Substitutions in a nanobody against a Xylella DUF596 protein

The target is a DUF596 domain-containing protein from Xylella.

Target sequence: MLTQEQIDIICEGPDYFLESIWFRIGQLYGLSPGQIDHDSFEERKNDLFFLLGKLLDEGQIKIGNHKGNFISGPTAALVEMFRNSFPDSDEKAQAIWFITECPGGIVWVLKGQGEKGQDVYKWWLFKDEK

Starting nanobody, numbered sequentially along the chain: QVQLVETGGGLVQPGGSLRLSCAASGFTSSTLLSGWARQVPGKGLEWVSRIWDGGDTSYQDSVKGRFTISRDNAKSTVYLQMNSLKPEDTAVYYCAKRYSSSGYGTALWGQGTQVTVSS

Folding the sequences together gives this model.
Amino acid sequence: MLTQEQIDIICEGPDYFLESIWFRIGQLYGLSPGQIDHDSFEERKNDLFFLLGKLLDEGQIKIGNHKGNFISGPTAALVEMFRNSFPDSDEKAQAIWFITECPGGIVWVLKGQGEKGQDVYKWWLFKDEK
Amino acid sequence: QVQLVETGGGLVQPGGSLRLSCAASGFTSSTLLSGWARQVPGKGLEWVSRIWDGGDTSYQDSVKGRFTISRDNAKSTVYLQMNSLKPEDTAVYYCAKRYSSSGYGTALWGQGTQVTVSS
Repeated sequence: MLTQEQIDIICEGPDYFLESIWFRIGQLYGLSPGQIDHDSFEERKNDLFFLLGKLLDEGQIKIGNHKGNFISGPTAALVEMFRNSFPDSDEKAQAIWFITECPGGIVWVLKGQGEKGQDVYKWWLFKDEK
Repeated sequence: QVQLVETGGGLVQPGGSLRLSCAASGFTSSTLLSGWARQVPGKGLEWVSRIWDGGDTSYQDSVKGRFTISRDNAKSTVYLQMNSLKPEDTAVYYCAKRYSSSGYGTALWGQGTQVTVSS
């Protein structure tokens, strides 16, 4: 089970990708980027979904779909949506699930950081800027 | 077996520039995504920039306007041009590529190259 100190480390990065959360959890288990470790897979998966539930309950994230729309619902339902889609092996999780079959992504809520004091929402979806 | 080879890291003063290169060795099928992630000392791995097969790019907010990702598909190489470097850019930079192959695809990572920005 993740401690608050571990959660702070996992969430400290400035990128907005769910895949990055998965990688940082792996780093707590001593894994290199992309490393397969069957022994820790179920624990890392459970850590991921515990963290998603916690961040949703705390209002630090929302869930969005790949069309740029929020997906609303109780925390348990949103987490279960991801859990039901999640691959059954580390090989599949490390490959392309996060960019193909994942049902959506996390949207970070940056409280009060707008120019007029409004909340700012940071999406993982990008278009080519130039 | 395909391997990723990263080059271009090193020590540079604040305000300086570096160009990272990542070349795939051996045969590859179609690439879905290439990118650069970094490990800042004492922090977790984070994506810096990604480039999709169709040419769309994304950048972490802290590097927008300073870093540019590009690729040469004929050489199976992806680049990261890093300008106006700051001490907070100090990290091990990893190249990553995702390929479409049988089943659920293939993911590759490089071993990392150290970038140090210090006066």

All structures and outcomes described here are computed from predicted models of the binding interface, not measured.

The first trial changes binder Tyr59 to Met in CDR2 and Ala107 to Ile in CDR3, and predicted affinity falls. In the parent sequence, meaning the best design so far, Tyr59 has no stable target contact and Ala107 only grazes target Gln94 and Ala95. The bulkier isoleucine may crowd these residues, but the variant cannot be placed reliably on the target, and either substitution could be responsible.

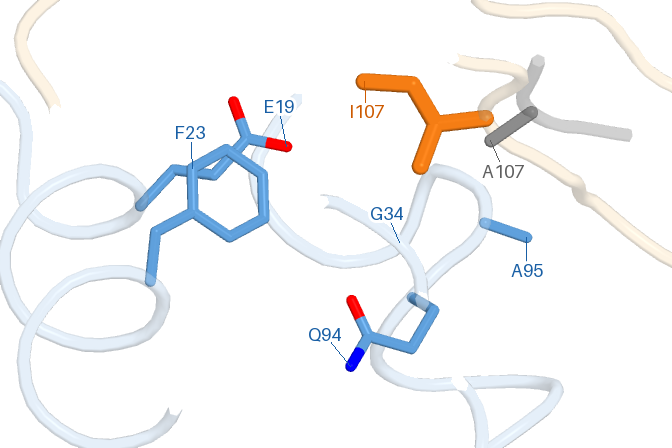
Ala107 to Ile, overlaid on the parent pose near target Gln94 and Ala95, with the old side chain in gray, the new one in orange and target residues in blue. The close-ups each come from a single predicted structure, whose polar contacts are dashed; some don't hold up in repeat predictions, and the text doesn't count them.

With binder Arg98 to Leu alone, in CDR3, the modelled interaction gets weaker. Arg98 forms a salt bridge with target Glu19 and a hydrogen bond to the backbone of target Ala95. The variant's pose is uncertain, but a leucine side chain can make neither bond, which probably explains the loss.

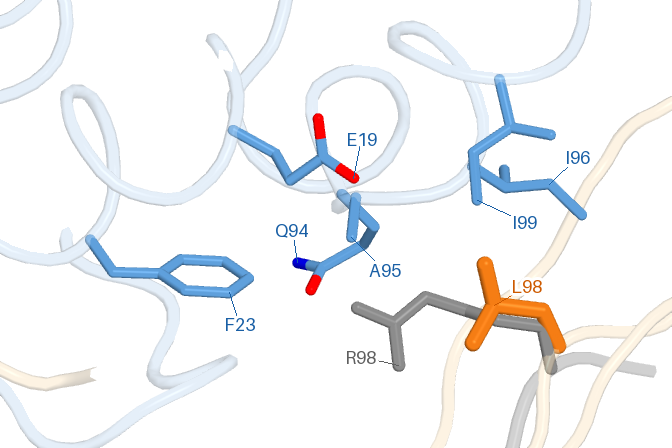
Arg98 to Leu, with target Glu19, Phe23, Gln94 and Ala95.

Pairing binder Leu32 to Met in CDR1 with Arg98 to Val makes predicted affinity decrease sharply. Leu32 rests against target Ile96 in the parent sequence, while the variant has no dependable pose. Valine cannot supply the polar bonds of arginine, and methionine may fit Ile96 less well, although their shares of the loss are unknown.

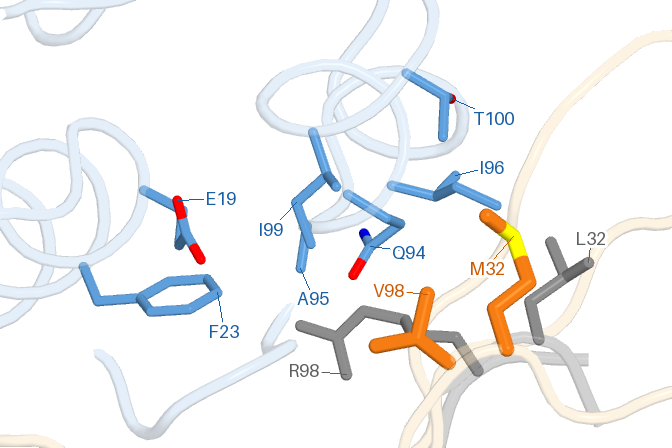
Arg98 to Val and Leu32 to Met, with target Glu19, Ala95, Ile96 and Ile99.

A binder carrying Arg50 to Pro in CDR2 and Tyr104 to Phe in CDR3 is predicted to bind far worse. Arg50 lies against target Phe17 and also forms a salt bridge with target Glu19, while Tyr104 contacts target Lys92. The new contacts are uncertain. Proline removes the charge and may distort the backbone, so it seems a likelier cause than the loss of the tyrosine hydroxyl.

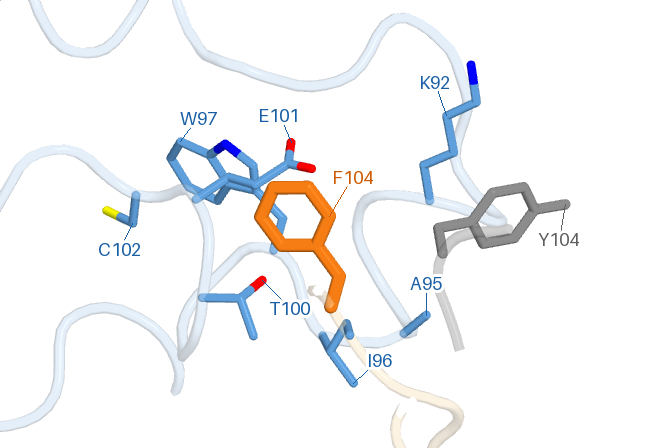
Tyr104 to Phe, overlaid on the parent pose near target Lys92, Ala95 and Ile96.

Changing binder Leu32 to Phe together with Asp56 to Tyr in CDR2 is expected to reduce affinity greatly. Asp56 has no persistent partner in the parent sequence, and an aromatic ring may be too large where Leu32 meets target Ile96. Without a reliable model of the variant complex, that explanation is tentative.

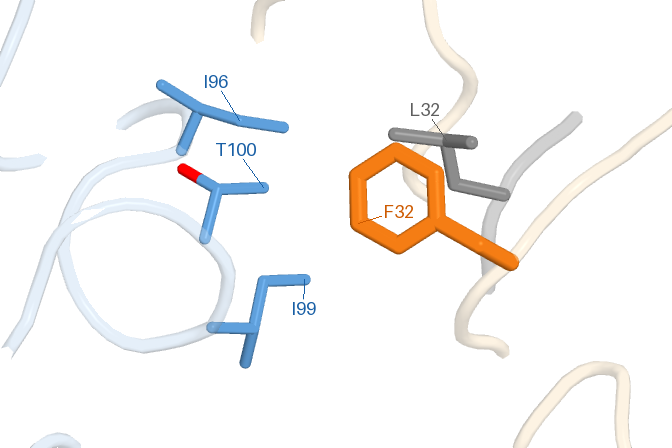
Leu32 to Phe, with target Ile96, Ile99 and Thr100.

The next trial combines binder Arg50 to Thr with Tyr59 to Arg, and the modelled interaction gets much weaker. Threonine is short and neutral, so it cannot keep the salt bridge to target Glu19 and probably covers less of target Phe17. The arginine added at position 59, previously without a steady contact, apparently does not compensate, though the variant's placement is unresolved.

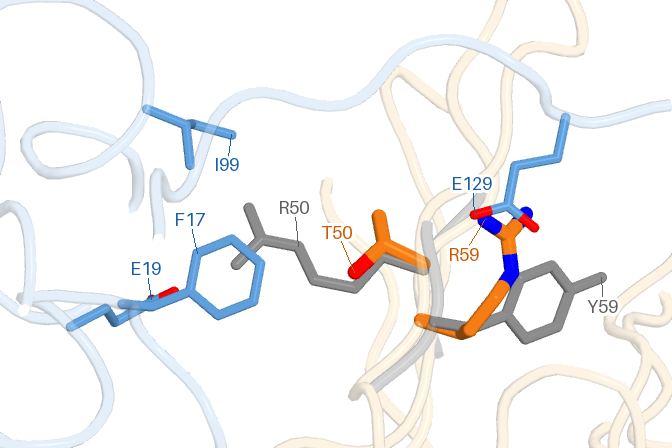
Arg50 to Thr and Tyr59 to Arg, overlaid on the parent pose with target Phe17, Glu19, Ile99 and Glu129.

With binder Ser58 to Tyr in CDR2 and Gly105 to Val in CDR3, predicted affinity rises sharply. Ser58 contacts target Phe126, whereas the tyrosine lies against target Phe17. Gly105 only brushes target Ala95 and Ile96, and valine packs against both of these helix residues. Each substitution plausibly buries more nonpolar surface, and neither can be credited alone. The gain comes even though binder Leu32, Trp52 and Tyr104 lose their contacts with target Ile96, Ile99 and Lys92, respectively. This variant becomes the parent sequence.

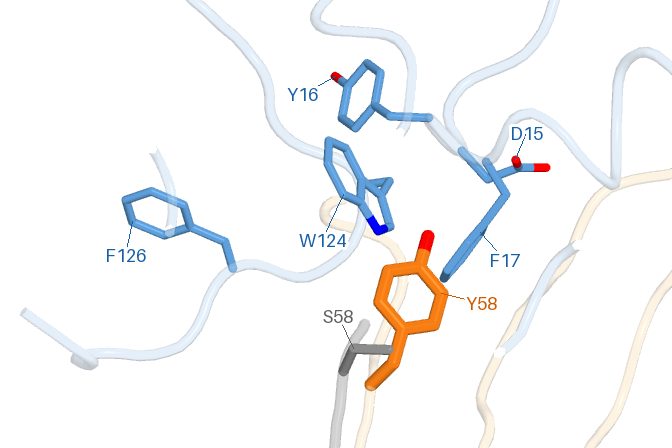
Ser58 to Tyr, with target Asp15, Phe17, Trp124 and Phe126.

On this background, binder Thr57 to Gln in CDR2 and Arg98 to Ile are expected to reduce affinity. Position 57 loses a backbone hydrogen bond with target Lys127. Ile98 packs against target Ala95 and Ile99 but gives up the salt bridge to Glu19 and the hydrogen bonds to the backbone of Gln94 and Ala95. Nonpolar contact seems not to make up for the lost polar bonds.

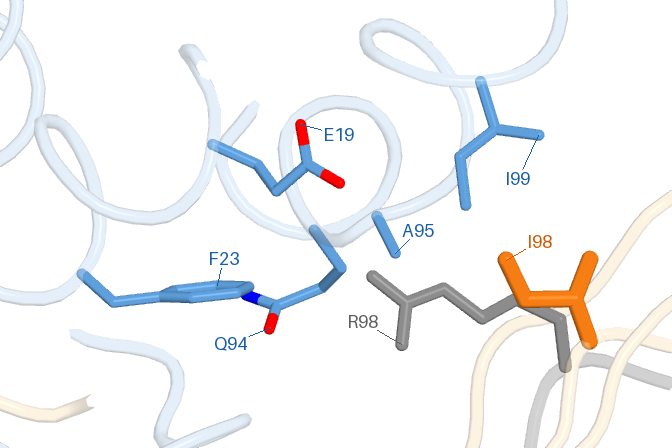
Arg98 to Ile, with target Glu19, Gln94, Ala95 and Ile99.

When binder Arg50 to Tyr accompanies Tyr58 to Val, predicted affinity falls steeply. Both original side chains lie against target Phe17, and no trustworthy pose emerges for their replacements. Tyrosine at position 50 offers no positive charge to target Glu19, and valine at 58 may be too short to reach Phe17.

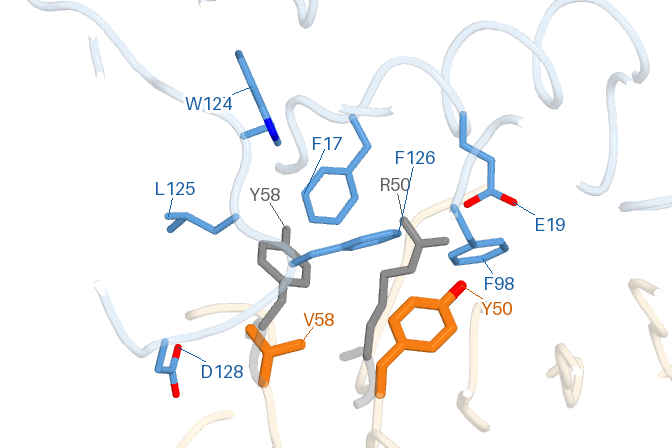
Tyr58 to Val and Arg50 to Tyr, with target Phe17, Glu19 and Phe126.

Binder Ser34 to Met in CDR1 and Ser101 to Lys in CDR3 together make the modelled interaction much weaker. Neither position touches the target consistently before or after, so the contacts do not explain the result.

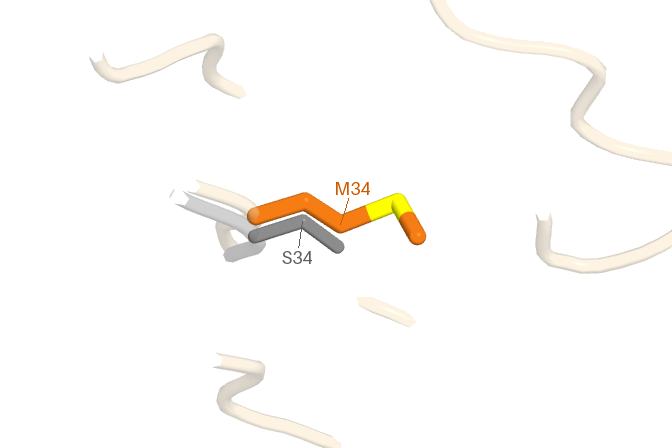
Ser34 to Met, with no target residue close enough to be drawn.

After binder Tyr58 to Glu and Arg98 to Gln, predicted affinity decreases greatly. The variant's contacts cannot be assigned with confidence. Glutamine can donate hydrogen bonds but lacks the charge that pairs Arg98 with target Glu19. Glutamate removes the ring that meets target Phe17 and may also be repelled by this acidic part of the target.

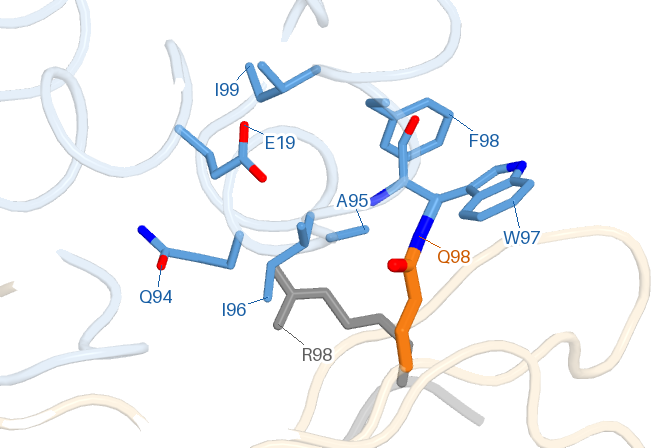
Arg98 to Gln, with target Glu19, Gln94, Ala95 and Ile99.

The variant with binder Thr106 to Met and Ala107 to Ser, both in CDR3, is predicted to bind worse. Position 106 has no lasting target contact with either side chain. Ser107 adds a hydrogen bond to the backbone of target Gln94, a residue that alanine only skims. The contacts therefore do not account for the decline, and a new hydrogen bond does not guarantee a better prediction.

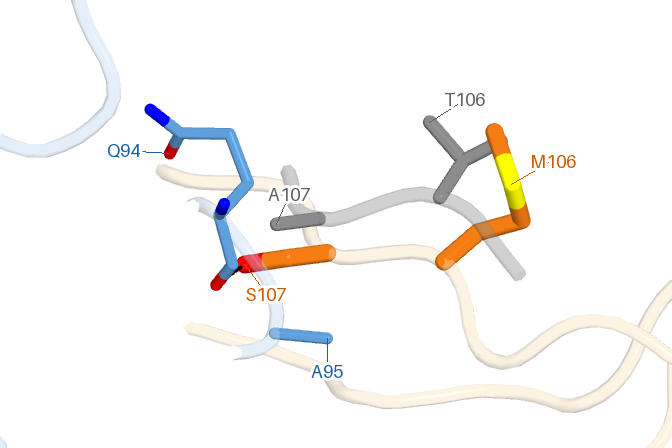
Ala107 to Ser and Thr106 to Met, with target Gln94 and Ala95.

With the single binder substitution Tyr104 to Pro, predicted affinity increases. Neither residue holds a steady target contact in this background, and the salt bridge between binder Lys43 and target Glu12 is lost, so direct contacts offer no clear reason. Proline may restrict CDR3 to a shape that suits its neighbour Val105. The substitution is carried into the parent sequence.

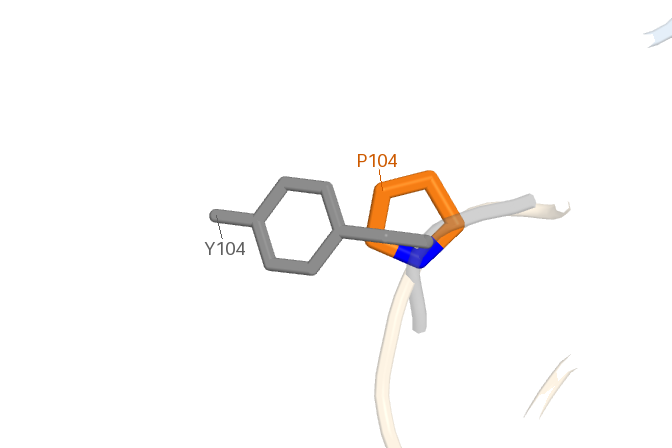
Tyr104 to Pro, with no target residue within drawing distance.

Changing binder Arg50 to Asn alone makes the modelled interaction far weaker. Asparagine keeps neither the packing against target Phe17 nor the salt bridge to target Glu19. Elsewhere, binder Leu33 loses contact with target Ile99, while binder Trp52 regains it and binder Lys43 again pairs with target Glu12. This trial isolates position 50 and suggests that the reach and charge of arginine matter more than the recovered contacts.

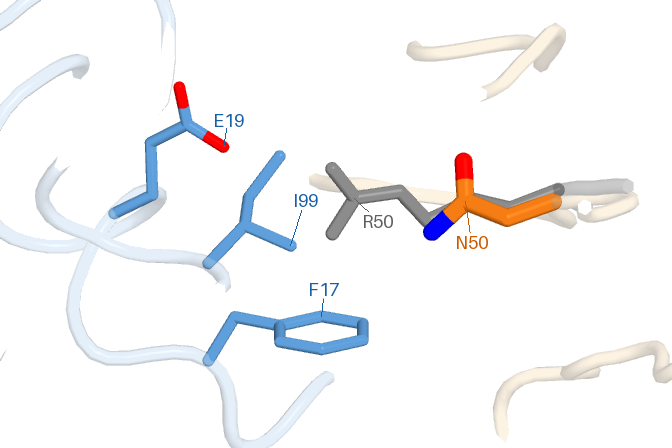
Arg50 to Asn, with target Phe17, Glu19 and Ile99.

Combining binder Arg50 to Asn with Arg98 to Lys is expected to reduce affinity greatly. Both arginines pair with target Glu19 in the parent sequence, and the variant finds no convincing pose. Lysine keeps the charge but may not reproduce the hydrogen bonds to the target backbone. Its effect is unclear, because Arg50 to Asn causes a large loss by itself.

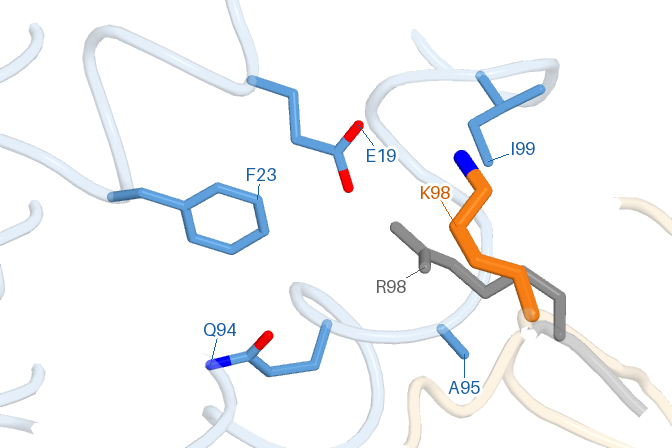
Arg98 to Lys, overlaid on the parent pose with target Glu19, Gln94 and Ala95.

The best design overall carries Ser58 to Tyr, Tyr104 to Pro and Gly105 to Val. It is predicted to bind far better than the starting nanobody, and its interface is modelled with moderate confidence.

Final sequence: QVQLVETGGGLVQPGGSLRLSCAASGFTSSTLLSGWARQVPGKGLEWVSRIWDGGDTYYQDSVKGRFTISRDNAKSTVYLQMNSLKPEDTAVYYCAKRYSSSGPVTALWGQGTQVTVSS

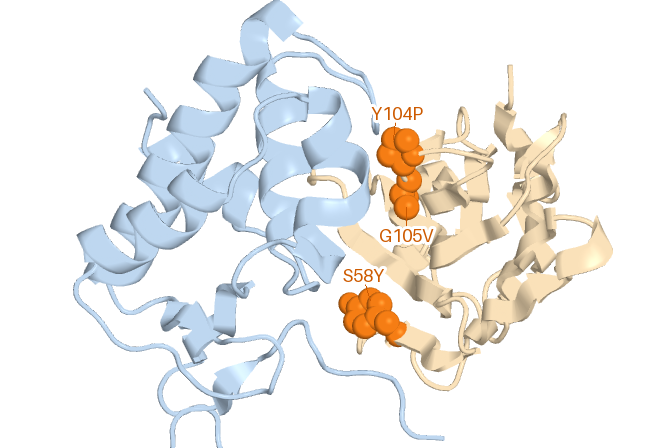
The final complex, with the target in pale blue, the binder in pale orange and the substituted side chains Tyr58, Pro104 and Val105 as orange spheres.

The predictions favor arginine at binder positions 50 and 98, both paired with target Glu19. Arg50 also covers target Phe17, and Arg98 bonds to the backbone of target Gln94 and Ala95. Around them, the models prefer the combination of an aromatic Tyr58 against target Phe17 and a compact nonpolar Val105 against target Ile96, along with proline at 104, possibly for loop shape.

Much of the remaining interface comes from framework residues that these trials leave untested. Binder Leu45, Trp47, Tyr94 and Trp109 cover a nonpolar surface that includes target Phe17, Phe23 and Pro33, while binder Gln39 bonds to target Gln27 and binder Asp61 pairs with target Lys122. The predictions argue most clearly against replacing either arginine. They also disfavor valine or glutamate at binder position 58 and methionine or phenylalanine at 32, although that evidence comes only from paired substitutions. Even positions without steady target contacts, such as binder Ser34 and Ser101, should not be assumed to accept larger side chains.